# Fitting a minibinder to a Herbaspirillum DUF4404 protein

A lone tryptophan sits among the helices of our target, a DUF4404 domain-containing protein from Herbaspirillum. Around it lies a binding site of leucines, methionines and isoleucines, edged with charged side chains. Here we compare variants of an 82-residue minibinder that lays two helices across this surface.

Target sequence: MSEPMQTPAFDHQRLLDMVGQFEAELQKLPAGSTEADQLRDDIARLRQHLSQPQPHAGEVGDTWQSLRRAADSLENQVLKDSPYITEMGRIIGLI

Starting binder: HSRHQQIKKKLRKEEVKLIKKRIMLKFLQIVQRFFEKYGPYASPEDQEIVEMAKKEVEKLIKKVKKDIKKLEKIVEFLEKQL

Predicted structure:
Amino acid sequence: MSEPMQTPAFDHQRLLDMVGQFEAELQKLPAGSTEADQLRDDIARLRQHLSQPQPHAGEVGDTWQSLRRAADSLENQVLKDSPYITEMGRIIGLI
Amino acid sequence: HSRHQQIKKKLRKEEVKLIKKRIMLKFLQIVQRFFEKYGPYASPEDQEIVEMAKKEVEKLIKKVKKDIKKLEKIVEFLEKQL
Repeated sequence: MSEPMQTPAFDHQRLLDMVGQFEAELQKLPAGSTEADQLRDDIARLRQHLSQPQPHAGEVGDTWQSLRRAADSLENQVLKDSPYITEMGRIIGLI
Repeated sequence: HSRHQQIKKKLRKEEVKLIKKRIMLKFLQIVQRFFEKYGPYASPEDQEIVEMAKKEVEKLIKKVKKDIKKLEKIVEFLEKQL
């Protein structure tokens, strides 16, 4: 009875579906985009980690940071000025 | 030369911008779900950072959605010129 209710109520399948939608949108970019290729690799790695029952937090955090940097490069570094979002990788890796 | 060809070039550019904004929206929505999933497990001293990050993501999502609506109108207008 000690497990938080947010864990069972968290819709893991919805997260996986959103990752799939992200991958599908990446397919619409013109061929030869290095940023899109890096994003595809990172999101595939993230999906692999999220599909495990107990993901390795450090690997999830590292993959997230790579994904964030690639996404920021794609959108002209919009996320570069998002300091709290950049802390997510550190926080995930300490869990 | 051709006005038709100039409109096609502009349409392609705006379509790429729209695709990139949609990708950013999906990324931000994934980030939002990450904070929902992992935030409760953060240390007590990091909980303030988690809450500020959630607010930051919400603001960025609203901005990106607004940008998407503007780009959709531009793309629609250019398509009608063809």

All structures and outcomes here come from computation, with nothing measured in the lab. Each candidate makes one mutation in the reference, the best binder so far, and the mutation is kept only if that candidate becomes the new reference.

## F34→W

The model rates F34→W less likely to bind than the starting design. F34, on the binder's first helix, nestles among target residues L15, L46, L50, M88 and I92. The tryptophan candidate cannot be placed reliably, so its contacts are unknown, but the larger ring may simply not fit this hydrophobic pocket.

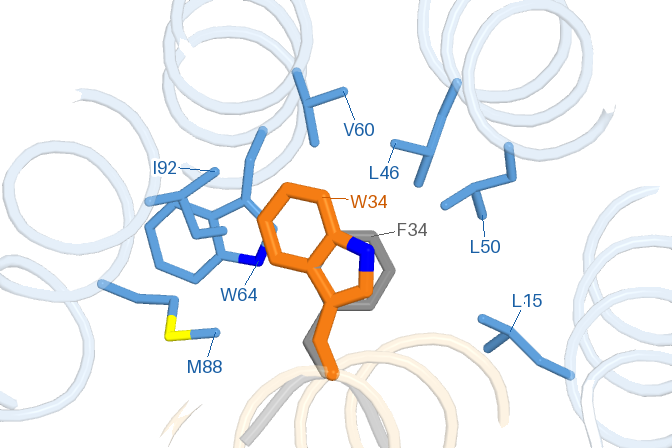
F34→W is overlaid on the earlier pose, with the old side chain gray, the new one orange, and target residues including L15, W64 and I92 blue. Here and below, any dashes link polar atoms that lie close in one sampled model; some don't hold up in repeat predictions, and the text doesn't count them.

## V31→A

With V31→A, predicted binding becomes far more likely, and this candidate is the new reference. The first-helix valine presses against the target's tryptophan, W64, which alanine only grazes. Elsewhere, binder V50 gains contact with target I91, while binder R33 leaves target L15. Trimming the branched side chain plausibly lets the helices settle more comfortably around the bulky ring.

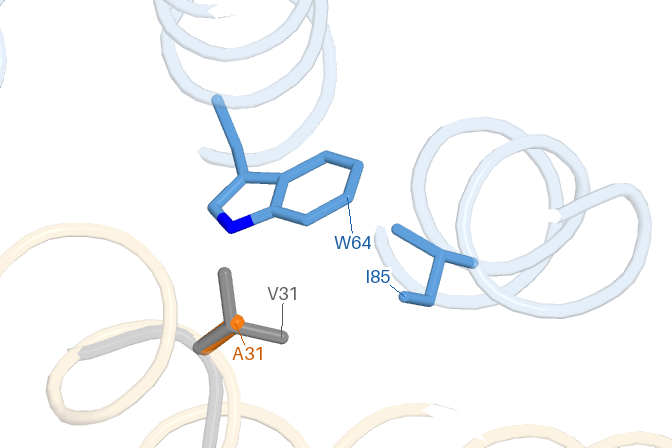
V31→A is shown beside target W64 and I85.

## M24→S

M24→S lowers the modelled chance of binding. From the first helix, methionine stretches across target A71, E75, V78 and L79, whereas serine just brushes E75. A short polar group probably cannot cover this largely nonpolar patch.

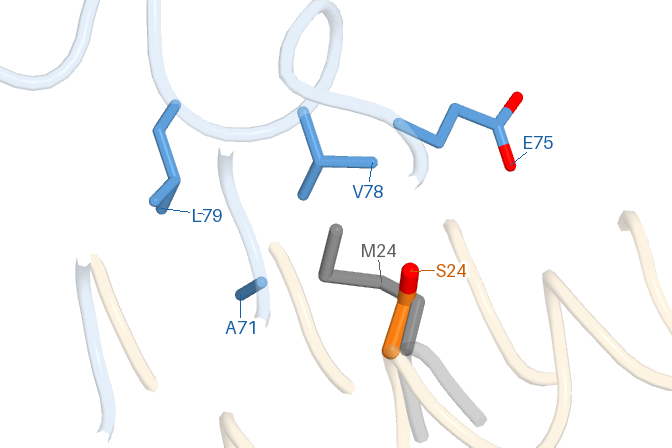
M24→S appears with target A71, E75, V78 and L79.

## F27→V

The F27→V candidate is far less likely to bind, by the model. This first-helix ring lies against target W64, L67, R68, A71 and L79. Valine keeps A71 and touches target F22 but gives up the rest, and nearby binder K20 and K21 lose packing too. The position seems to need the reach and broad face of the ring.

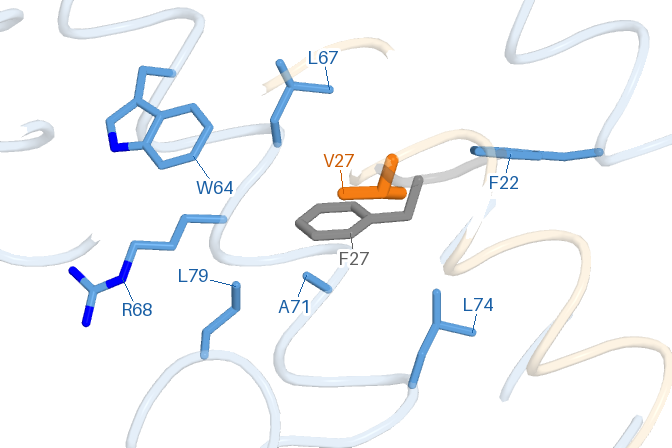
Target residues around F27→V include F22, W64, R68, A71 and L79.

## A53→Y

On the second helix, A53→Y makes binding less likely in the prediction. Alanine tucks against target Y84 and M88, while tyrosine meets E87 and I91 instead. Binder F35 also loses target I85, suggesting that the large ring disturbs a close fit.

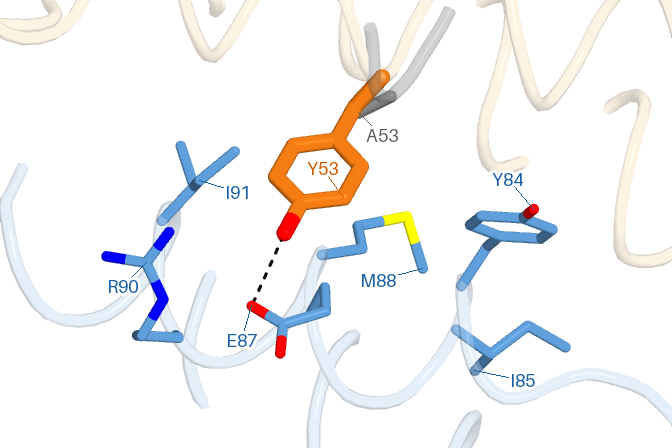
A53→Y is drawn near target Y84, E87, M88 and I91.

## A53→M

At the same position, A53→M leaves the design far less likely to bind, according to the model. Methionine retains target Y84 and M88 and adds E87 and I91, yet binder F35 parts from target W64 and I85. Both larger residues may wedge the surfaces apart, though the contacts do not explain why methionine costs more.

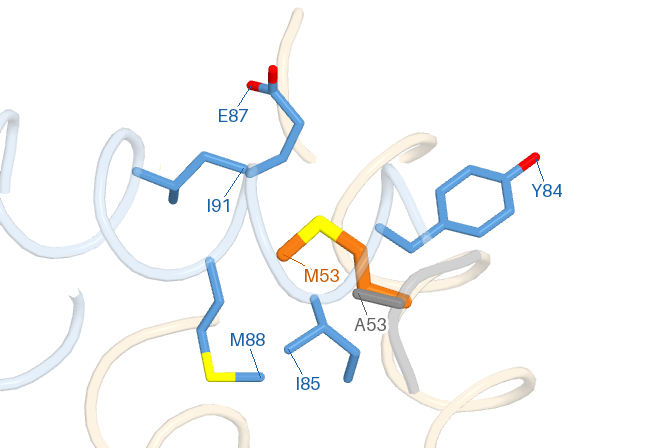
A53→M faces target Y84, I85, E87, M88 and I91.

## I49→L

The model judges I49→L less likely to bind. Isoleucine on the second helix contacts target E87 and I91. Leucine keeps I91 but trades E87 for Y84, and binder A53 loses target M88. The two side chains are the same size, so the position of the branch appears to matter.

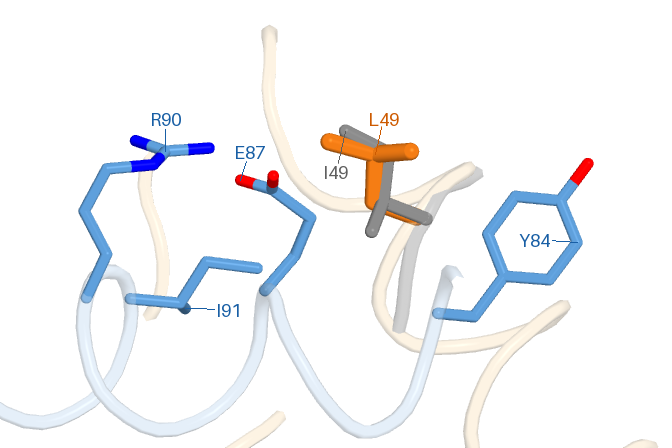
I49→L is pictured with target Y84, E87, R90 and I91.

## K37→I

Predicted binding is less likely after K37→I. The first-helix lysine rests on target F10, whereas isoleucine turns toward D11 and L15. Binder R33 gains a salt bridge to target D11, but binder F35 loses target W64 and I85. That lost hydrophobic packing may outweigh the new charge pair.

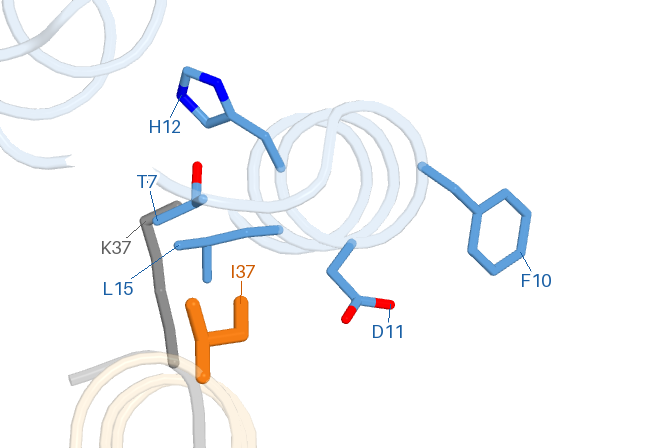
K37→I sits near target F10, D11, H12 and L15.

## D46→W

D46→W reduces the computed likelihood of binding. The second-helix aspartate forms a salt bridge with target R90 and touches I91. Tryptophan holds on to I91 alone, and binder I49 and V50 lose contacts as well. Added bulk seems a poor exchange for a negative charge beside the arginine.

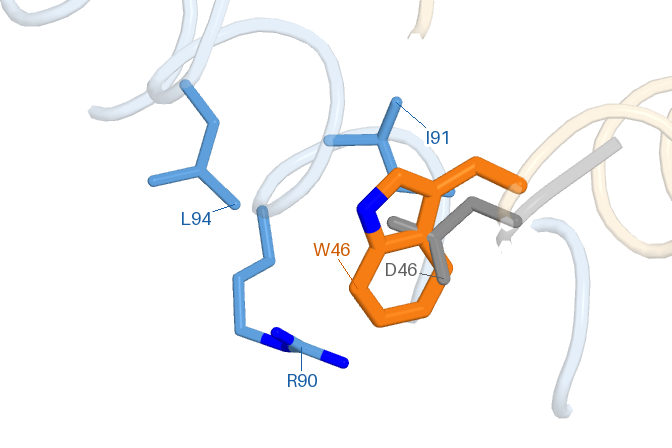
D46→W is shown with target R90, I91 and L94.

## E56→T

By the model, E56→T is less likely to bind than the reference. Glutamate extends from the second helix along target S82, Y84 and I85, hydrogen bonding to the backbone of Y84 and I85. Threonine merely touches I85. Backbone NH groups near the start of a helix make good partners for a carboxylate, and threonine is neutral and probably too short to substitute.

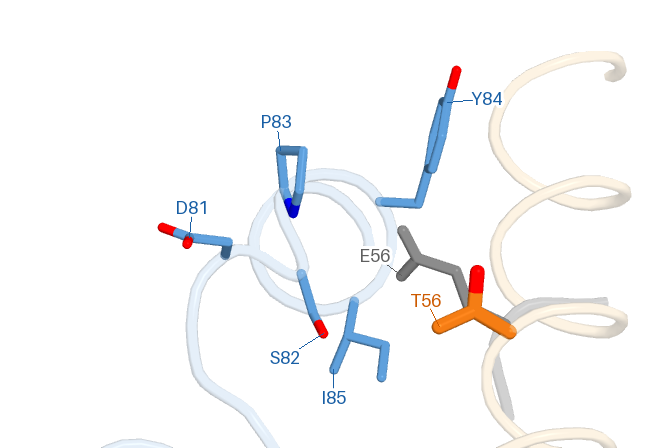
E56→T lies beside the target stretch from D81 to I85.

## I49→A

Shortening the side chain with I49→A also makes modelled binding less likely. Alanine touches target Y84 but loses isoleucine's contacts with E87 and I91. Taken with the leucine candidate, this suggests that both size and shape count here.

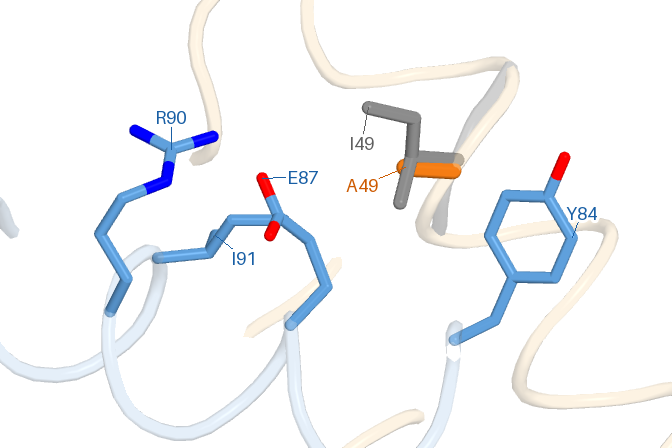
I49→A appears alongside target Y84, E87, R90 and I91.

## V57→I

V57→I comes out less likely to bind in the model. Either residue reaches target I85 from the second helix, but with isoleucine, binder F35 loses target W64 and binder V50 loses target M88 and I91. The extra carbon may nudge the neighboring packing out of place.

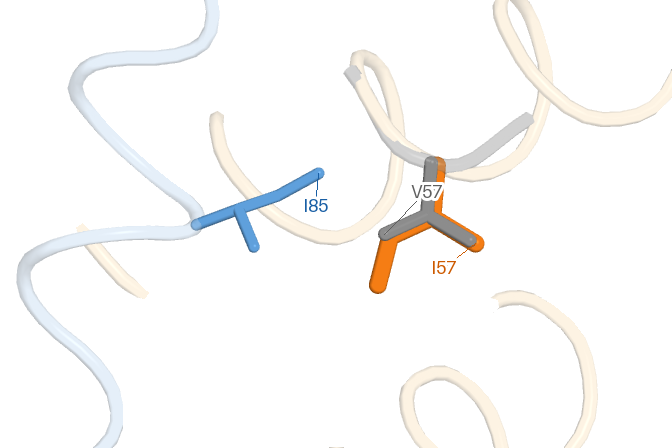
V57→I is drawn next to target I85.

## R12→M

The predicted chance of binding falls sharply with R12→M. This first-helix arginine only skims target P30, while methionine settles against P30 and S33. Much farther along the binder, Y38 loses target I92 and I95. A shift in the whole pose could be responsible, since the local contacts alone do not explain so large a drop.

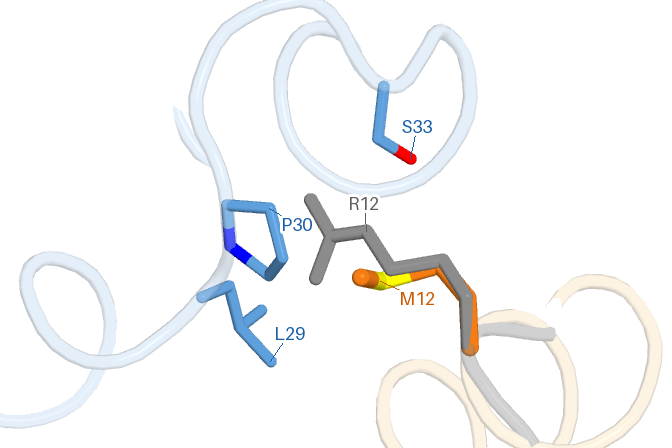
R12→M is shown near target L29, P30 and S33, with the old binder overlaid on the new pose.

## R33→L

R33→L is far more likely to bind, by the model, and joins V31→A in the reference. The first-helix arginine touches target M18 but puts its positive charge close to target R14. Leucine fits against R14, L15 and M18, while binder E36 gains a salt bridge to R14 and binder K26 reaches M18. The benefit probably combines relief from repulsion with better nonpolar packing.

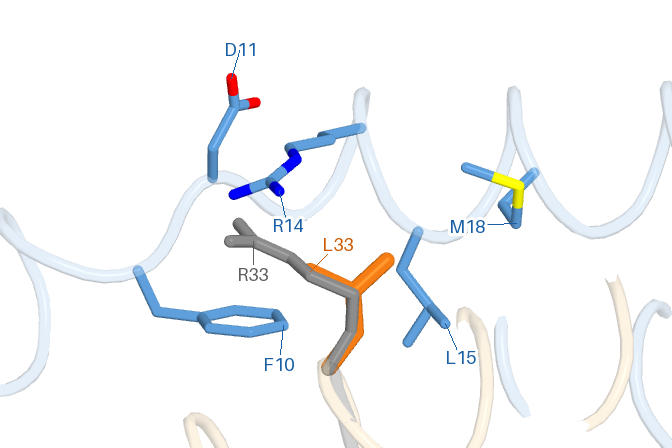
Target F10, D11, R14, L15 and M18 surround R33→L.

## F35→L

F35→L raises the modelled likelihood of binding and is carried forward too. Phenylalanine on the first helix contacts target I85 and M88. Leucine keeps only M88, which binder A31 now touches as well. A smaller hydrophobic residue may allow a closer fit around that methionine.

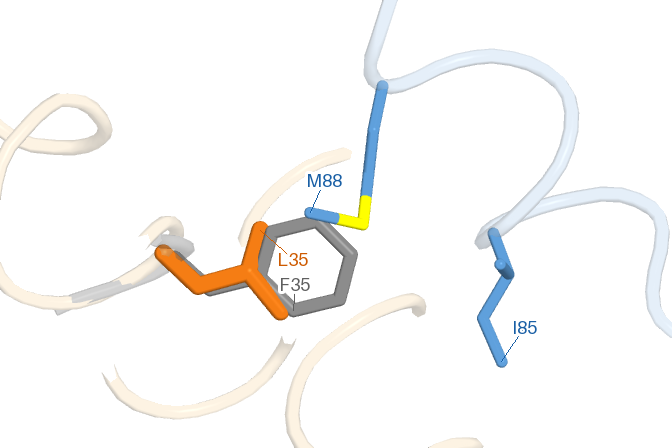
F35→L is pictured beside target I85 and M88.

## Y41→W

The model finds Y41→W about as likely to bind as the reference, so tyrosine stays. Both rings lean on target I95 from the end of the first helix, and the larger one apparently adds nothing useful.

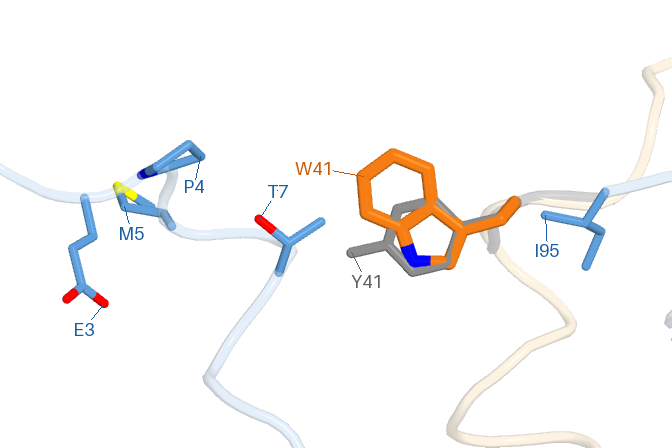
Y41→W appears with target E3, P4, M5, T7 and I95.

## I19→R

With I19→R, the design is predicted to be less likely to bind. The first-helix isoleucine lies against target K28 and L29. Arginine still touches K28 but loses L29 and brings a positive charge up to the lysine's own. Repulsion and lost packing probably both contribute.

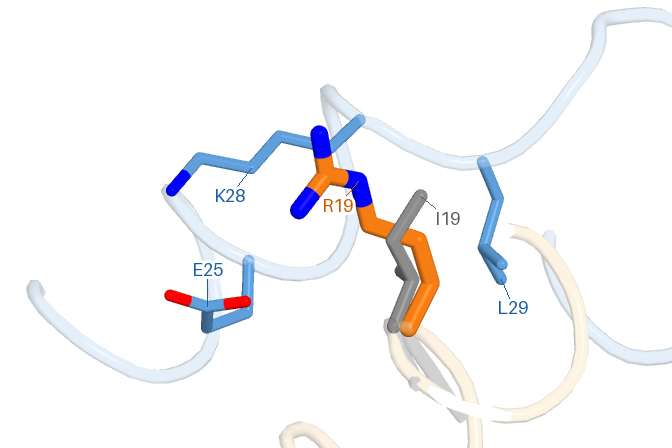
I19→R is shown near target E25, K28 and L29.

## The resulting design

The best design combines V31→A, R33→L and F35→L, and the model rates it far more likely to bind than the start.

Final binder: HSRHQQIKKKLRKEEVKLIKKRIMLKFLQIAQLFLEKYGPYASPEDQEIVEMAKKEVEKLIKKVKKDIKKLEKIVEFLEKQL

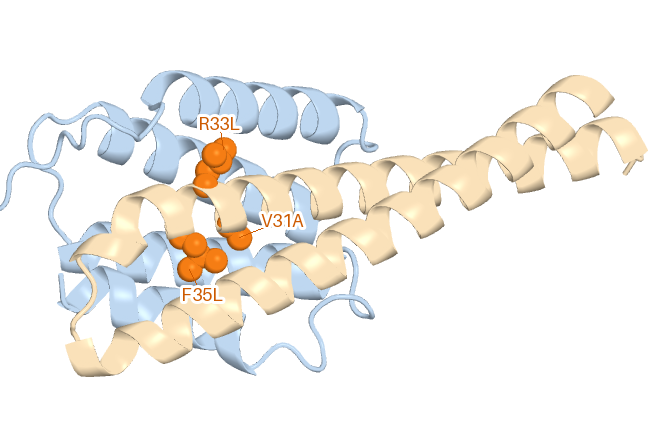
The whole final complex has the target in pale blue and the binder in pale orange, with the mutated side chains A31, L33 and L35 as orange spheres.

## What this target wants from a binder

The predictions favor a hydrophobic face on the first helix, with each side chain sized to its place. Binder F27 and F34 supply phenylalanine rings near target W64, M24 spans the patch around target L79, and I19 covers target L29. Smaller residues suit the positions among them, with alanine at 31 and leucine at 35, while leucine at 33 is favored over arginine beside target R14.

On the second helix, the model prefers acidic residues at 46, for target R90, and at 56, for the backbone of target Y84 and I85. Alongside these, it favors isoleucine at 49, a small alanine at 53 and valine at 57.

The predictions argue against placing positive charge beside target R14 or K28, shrinking binder M24, F27 or I49, enlarging F34, A53 or V57, and swapping R12 for methionine. They favor side chains that fit without disturbing their neighbors, even over ones that touch more of the target.